# Designing a minibinder against a CENP-V/GFA protein

A methionine sits in a loop of our target, a CENP-V/GFA domain-containing protein from Pseudomonadota, and a 78-residue minibinder gathers hydrophobic side chains around it. All structures and changes in binding described here are predicted, not measured.

Target sequence: MDKTQIARGACLCGAINVDIDLPPKWVAHCHCTQCQHAHGAAFVTWVGVSEPAARISDPEQQLQWFASSQAARRGFCRRCGSSLFFTSSRWPGELHIVRACFHDPIAQLPMAHVFYDTHVDWFEVRDNLPKKKAAQEVG

Starting binder: PAYVAALSPSDRQLFAQIEEVHTQLQTRQISPLEADRRVQSLVKRGSAQLRRALMKDDNLRGFYRIFMQKPDENDENQ

The predicted pose of the binder on its target:
Amino acid sequence: MDKTQIARGACLCGAINVDIDLPPKWVAHCHCTQCQHAHGAAFVTWVGVSEPAARISDPEQQLQWFASSQAARRGFCRRCGSSLFFTSSRWPGELHIVRACFHDPIAQLPMAHVFYDTHVDWFEVRDNLPKKKAAQEVG
Amino acid sequence: PAYVAALSPSDRQLFAQIEEVHTQLQTRQISPLEADRRVQSLVKRGSAQLRRALMKDDNLRGFYRIFMQKPDENDENQ
Repeated sequence: MDKTQIARGACLCGAINVDIDLPPKWVAHCHCTQCQHAHGAAFVTWVGVSEPAARISDPEQQLQWFASSQAARRGFCRRCGSSLFFTSSRWPGELHIVRACFHDPIAQLPMAHVFYDTHVDWFEVRDNLPKKKAAQEVG
Repeated sequence: PAYVAALSPSDRQLFAQIEEVHTQLQTRQISPLEADRRVQSLVKRGSAQLRRALMKDDNLRGFYRIFMQKPDENDENQ
């Protein structure tokens, strides 16, 4: 009988907890300006899972959702301010969770930097990951 | 799945090879740069039907989208 391995994470204050089934579908670094603004960070590392592979526990009802566009919602803890979740109709059936909130190991490492065309000029990336841009080259 | 079964034999073989690249990346048998290069090459050899099948596959869609650099069709979705 196979046992599903899980990774557990939480917001800063612990009011919101999330478990995911491993492995995630993907892990990537997002440099888009909305991620930078929403998280106060140079980039955000996201873990992508199918919605059924995740379980959110919020017994104190601290999870709030902000509609960042018509298609996208960003989930955060209203008690401590941790920005944790992203969903979008552009990514149907997926929940994206900040890598940094997990306290269990996730063996899958980030596979790419995405939206790299808006990376900040005050943080230098030195890894060998693919760097992807939002726009295609104009031919 | 029906969208895989509907592919031509060559596109179905490419789909299976992309699945294998995903597995090799997830188990760290290949680097992200190597995985990116292989996915780019395999997708280039396939038809539009292969690309549509990848976009329908719940397990591979995100992996494919990340490496293929498709921009959001609508910037308002960010």

Each round modifies the parent sequence, the best design so far. Substituted residues belong to the binder, and their contact partners belong to the target.

## Round 1: D36E/E73Y

Asp36, in helix 3, rests on Pro130 and forms a salt bridge with Lys132, while Glu73, in helix 6, grazes Arg90. The pair is predicted to underperform the parent sequence.

Glu36 keeps the bridge. Tyr73 lies against Cys30, Cys35, Trp46 and Phe86 and hydrogen-bonds to His96, but the binder shifts its pose, which may cost more than these contacts return. Both substitutions are dropped.

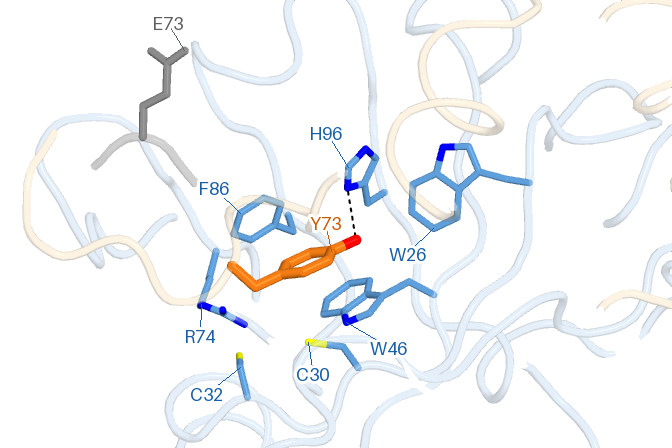
E73Y near Cys30, Trp46, Phe86 and His96, with the old binder overlaid on the new pose, the old side chain gray, the new one orange and target residues blue. In every panel, a dashed line is a polar contact in that particular model; the text goes by what most predictions agree on, which may be fewer bonds.

## Round 2: K70E

Lys70, in a loop, only brushes Ala134 and Gln136. For K70E, predicted binding is steady.

Glu70 finds no lasting partner, though the binder's Gln69 picks up Ala134. Charge seems to matter little this far out, and Lys70 stays.

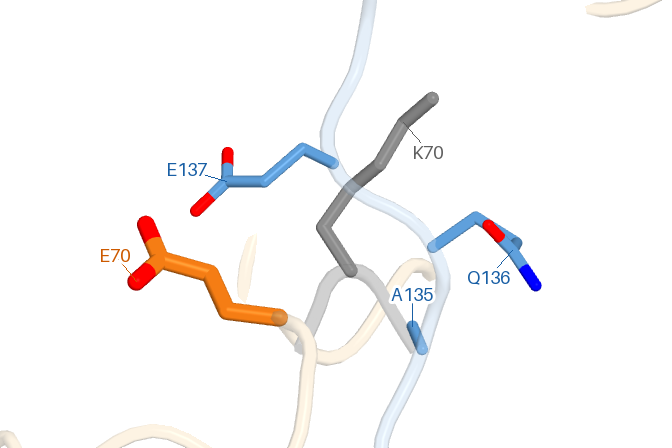
K70E beside Ala135, Gln136 and Glu137.

## Round 3: L33R/D58S

Leu33, in helix 3, lies against Asn128 and Pro130. The loop residue Asp58 holds Lys25 through a salt bridge and a backbone hydrogen bond. L33R/D58S renders the binder more potent in the model and becomes the parent sequence.

Arg33 keeps leucine's packing and adds hydrogen bonds to the backbones of Asn128 and Leu129, despite the positive Lys131 nearby. Ser58 largely releases Lys25. Elsewhere, the binder's Lys70 gains Lys133, and its Asp72 gains Tyr116 and Asp117. Arginine suits exposed backbone carbonyls, but neither substitution is tested alone.

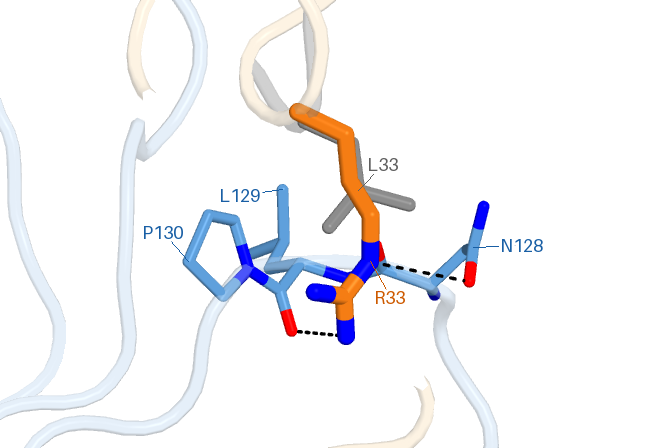
L33R with Asn128, Leu129 and Pro130.

## Round 4: I66V

Ile66, in helix 5, nestles against Trp26 and Met111. Our model estimates that I66V diminishes binding.

Val66 keeps both partners and adds Ala28, so the contacts alone don't explain the loss. With one carbon fewer, valine may fill this hydrophobic patch less snugly. Ile66 stays.

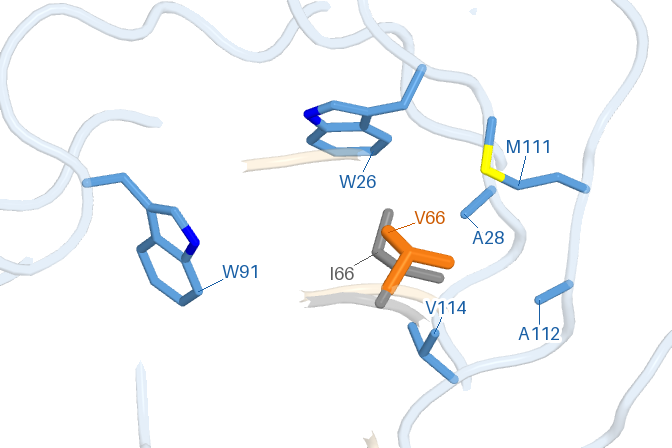
I66V among Trp26, Ala28, Trp91 and Met111.

## Round 5: Q69M

Gln69, in the loop after helix 5, leans on Val114 and Lys132. Q69M is predicted to outperform the parent sequence, and it is carried forward.

Met69 retains those partners, reaches Phe115 and hydrogen-bonds to Lys132 through its own backbone. A flexible, nonpolar side chain probably suits the valine and phenylalanine better than an amide that must shed water to get there.

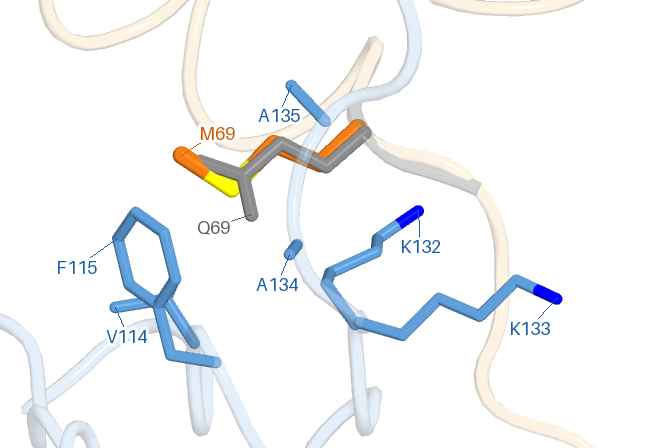
Q69M with Val114, Phe115 and Lys132.

## Round 6: Q40W/G62F

Gln40, in helix 3, skims Lys132, and Gly62, in helix 5, sits just within reach of Trp26, Trp91 and Glu94. For Q40W/G62F, predicted binding is lower.

Trp40 remains peripheral, while Phe62 presses on glycine's former neighbours. The binder's His22 loses its hydrogen bond to Lys25 and its Arg61 loses a salt bridge to Glu94, although Ser58 gains a backbone bond to Lys25. The new ring may crowd the interface, but tryptophan could share the blame. Neither is kept.

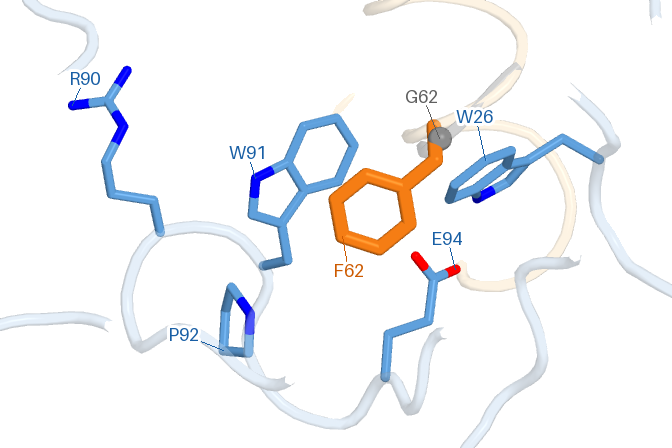
G62F facing Trp26, Trp91 and Glu94.

## Round 7: K70R

Lys70 now lies along Lys133, and their backbones share a hydrogen bond. K70R leaves the binder neither more nor less potent in the model.

Arg70 reproduces both interactions, as one might expect from another long, flexible side chain. The binder's Glu73 gains a salt bridge to Lys133 without evident benefit, and the parent sequence stands.

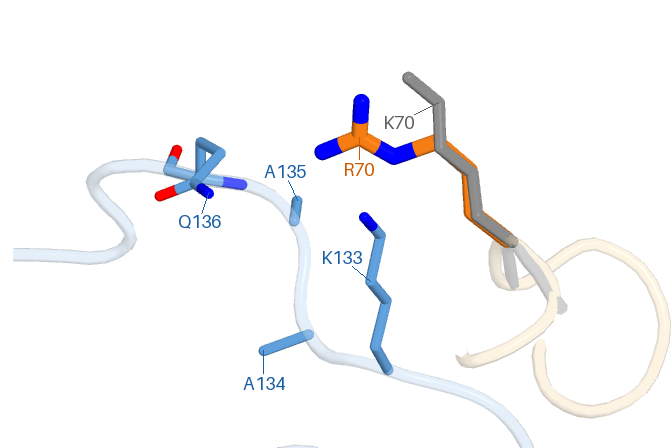
K70R alongside Lys133, Ala134 and Ala135.

## Round 8: K70Y

The same lysine, paired with Lys133, is exchanged for tyrosine. Our model estimates that K70Y weakens binding.

Tyr70 settles on Val114, Phe115, Lys132 and Ala135, while the binder's Pro71 takes over the link to Lys133. Its Met69 loses Val114, Phe115 and Lys132, suggesting that the ring displaces a better occupant of that patch. Lys70 is retained.

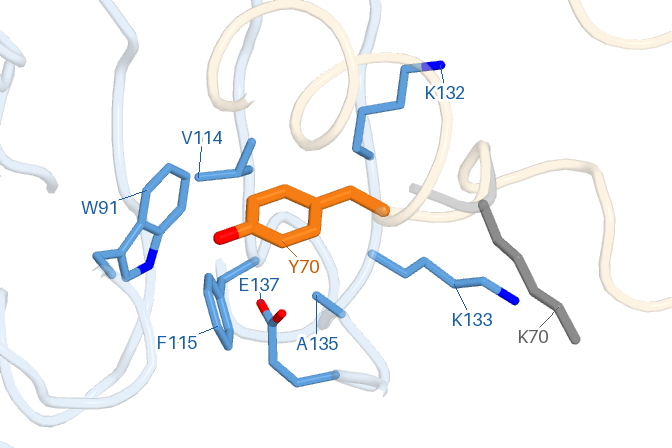
K70Y near Val114, Phe115 and Lys132, with the old binder overlaid on the new pose.

## Round 9: D72R

The loop residue Asp72 touches Tyr116, Lys131, Lys132 and Lys133, and pairs its backbone with that of Lys131. D72R is predicted to fall short of the parent sequence.

Arg72 holds on to Tyr116 and Lys131 but loses the other lysines. A positive charge is probably unwelcome beside this basic stretch, and Asp72 stays.

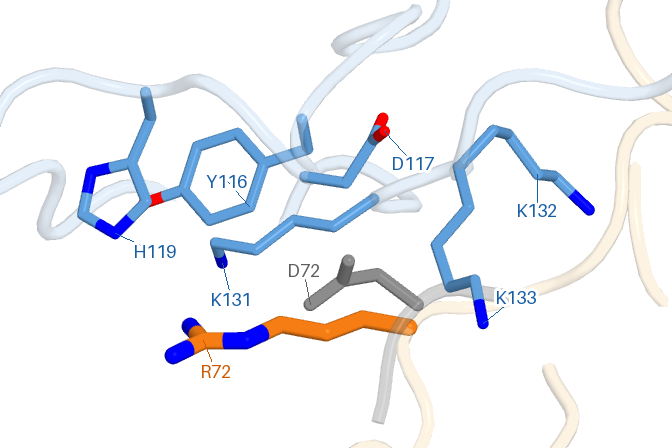
D72R with Tyr116, Lys131, Lys132 and Lys133.

## Round 10: Q78N

Gln78, the binder's last residue, has no persistent target contact at this stage. For Q78N, computed binding is essentially unchanged.

Asn78 is equally detached, so shortening the side chain likely disturbs nothing. The parent sequence continues.

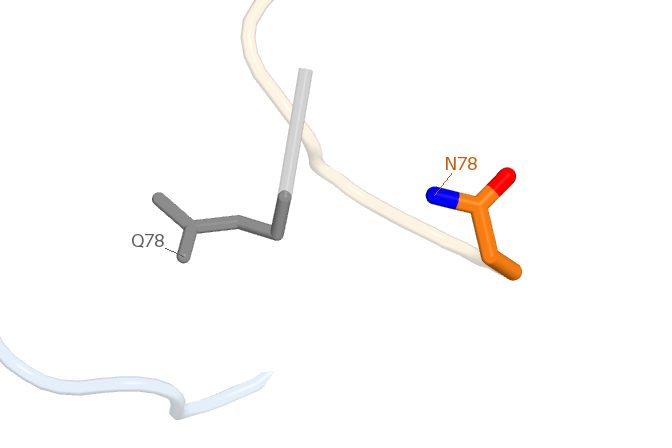
Q78N, with the old binder overlaid on the new pose and no target residue close enough to draw.

## Round 11: R33V/N59P

Arg33 rests on Asn128 and Pro130 and bonds to the backbones of Asn128 and Leu129. Asn59, in a loop, hydrogen-bonds to Lys25. R33V/N59P makes the binder less potent in the model.

Val33 reaches only Pro130, Pro59 hardly meets Lys25, and the binder's Arg61 loses its bridge to Glu94. Neither new side chain can hydrogen-bond, so either could contribute. Both are discarded.

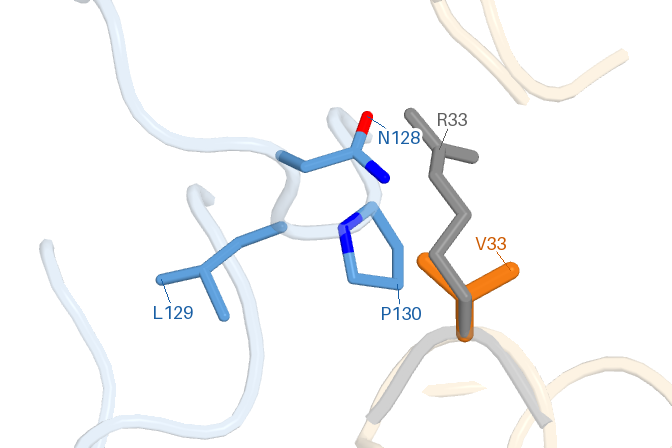
R33V next to Asn128, Leu129 and Pro130.

## Round 12: L25I

Leu25, in helix 2, sits against Met111. Our model estimates that L25I makes no real difference to binding.

Ile25 only grazes the methionine, suggesting that this edge of the cluster has some slack. Leu25 remains.

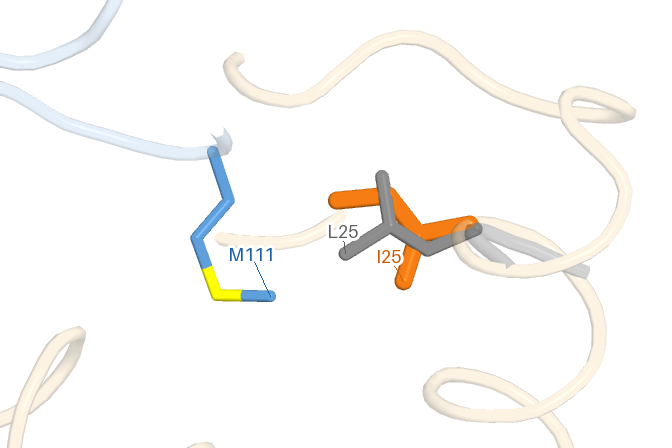
L25I beside Met111.

## Round 13: R61Y/F63H

In helix 5, Arg61 lies on Pro92, bonds to its backbone and forms a salt bridge with Glu94, while Phe63 contacts Met111. The pair is predicted to trail the parent sequence.

Tyr61 stacks against Trp91 and Pro92 and bonds to the Arg90 backbone. His63 still meets Met111, but the binder's His22 loses its bond to Lys25 and its Gln26 stops packing against Gln108. Polar histidine may suit the methionine poorly, though its effect is not isolated. Neither is adopted.

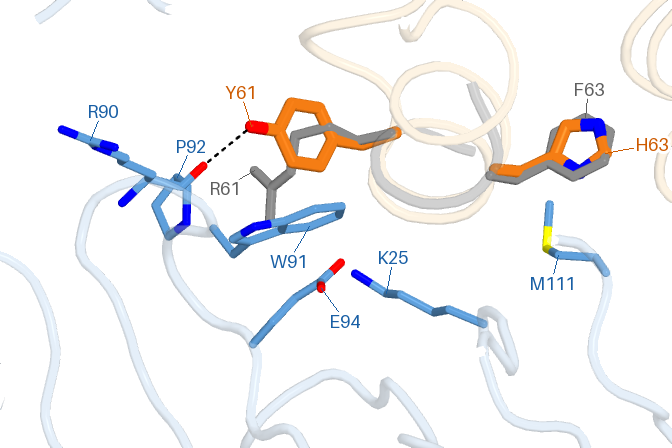
R61Y/F63H with Arg90, Trp91, Pro92, Glu94 and Met111.

## Round 14: P32I

Pro32, early in helix 3, fits against Met111 and Leu129. For P32I, predicted binding is far lower.

Ile32 keeps these partners and adds Pro130, but the binder's Leu25 loses Met111. Proline's compact, rigid ring may both set the start of the helix and leave room for its neighbours. Pro32 stays.

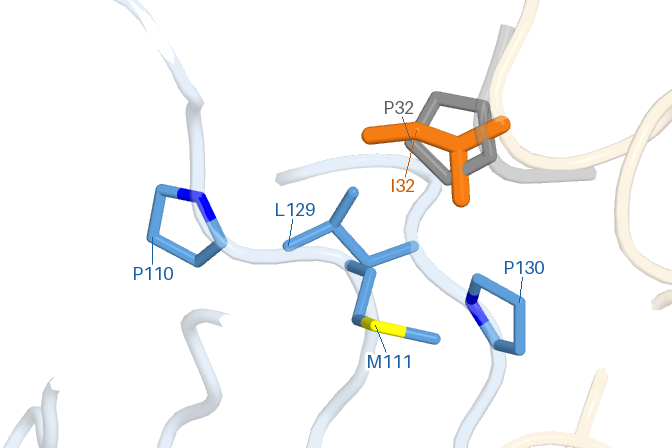
P32I among Met111, Leu129 and Pro130.

## Round 15: Q40N

Gln40 makes only glancing contact with Lys132. In the model, Q40N leaves the binder about as potent as before.

Asn40 is just as marginal, probably because both amides mostly face solvent. The parent sequence is unchanged.

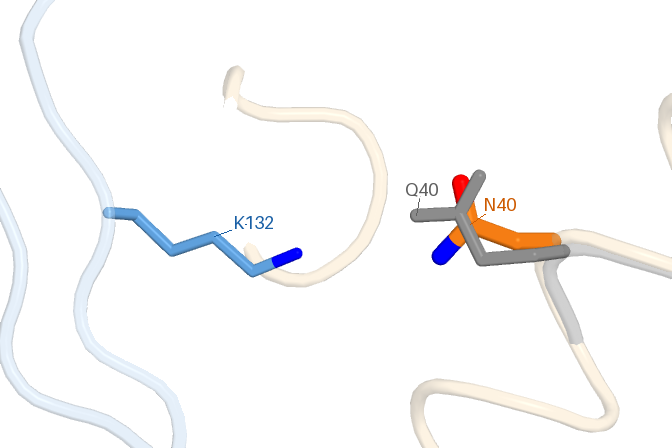
Q40N near Lys132.

## Round 16: R61F/Q78S

Arg61 engages Pro92 and Glu94, while Gln78 hangs free of the target. Our model estimates that R61F/Q78S does not appreciably change binding.

Ser78 stays detached. Phe61 lies against Trp91, Pro92 and Glu94, and the binder's Ile66 and Met69 also reach Trp91. Extra packing may offset the lost polar bonds, so the salt bridge looks replaceable. This hints that losing it does not alone explain round 13. The parent sequence is kept.

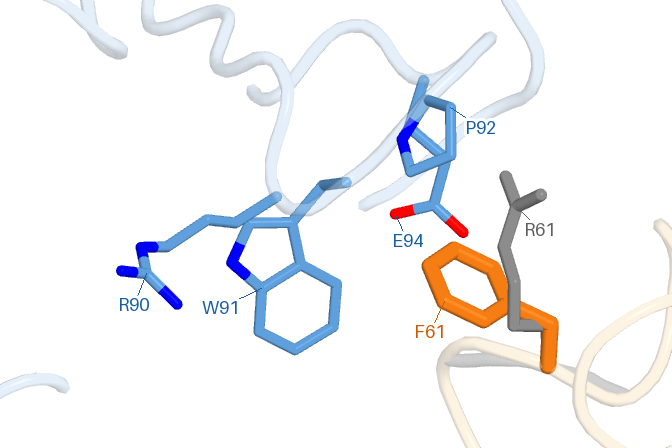
R61F against Trp91, Pro92 and Glu94.

## Round 17: F67Q

Phe67, in helix 5, touches Met111 and hydrogen-bonds to Lys132 through its backbone. F67Q is predicted to match the parent sequence.

Gln67 preserves both interactions, so an aromatic ring seems optional here. The substitution is not carried forward.

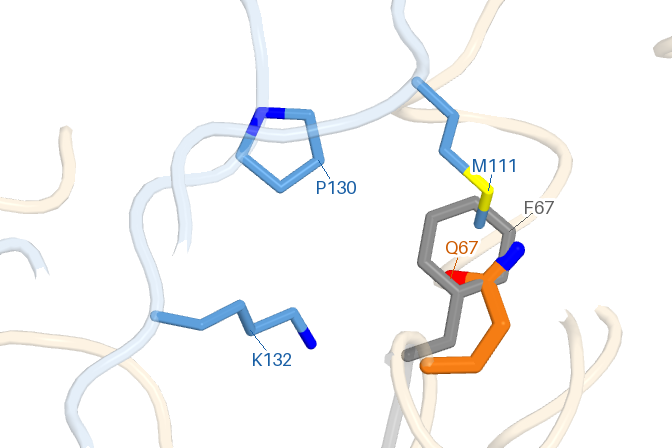
F67Q with Met111, Pro130 and Lys132.

## What this target wants

The best design carries L33R/D58S/Q69M. It is predicted to bind far better than the starting binder, with a confidently modelled interface.

Final binder: PAYVAALSPSDRQLFAQIEEVHTQLQTRQISPREADRRVQSLVKRGSAQLRRALMKDSNLRGFYRIFMMKPDENDENQ

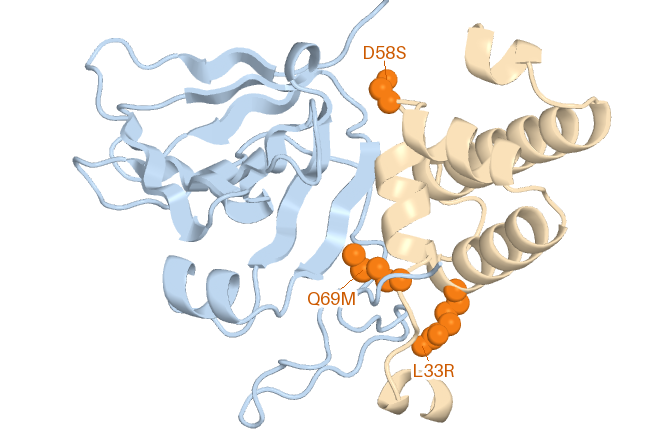
The final complex, with the target pale blue, the binder pale orange and side chains that differ from the start shown as orange spheres.

The predictions favor a close hydrophobic fit around the target's Met111. On the binder, that means proline at 32, isoleucine over valine at 66 and probably phenylalanine at 63, with more latitude at 25 and 67. Methionine at 69 extends the fit to the target's Val114 and Phe115.

Polar contacts frame this core. The binder's His22 and Gln26 bond to the target backbone throughout the parent lineage's start and finish, and its Asp36 pairs with Lys132. Arginine at 33 is favored, though only ever changed alongside another residue, and aspartate at 72 suits the target's run of lysines. Position 61 appears to accept arginine or phenylalanine, while 40 and 78 tolerate small polar changes.

The predictions argue against a positive charge at 72, a ring at 70 that displaces the binder's Met69 and, less certainly, bulk at 62 or 73. Here, new contacts are a poor bargain when they unsettle the existing ones.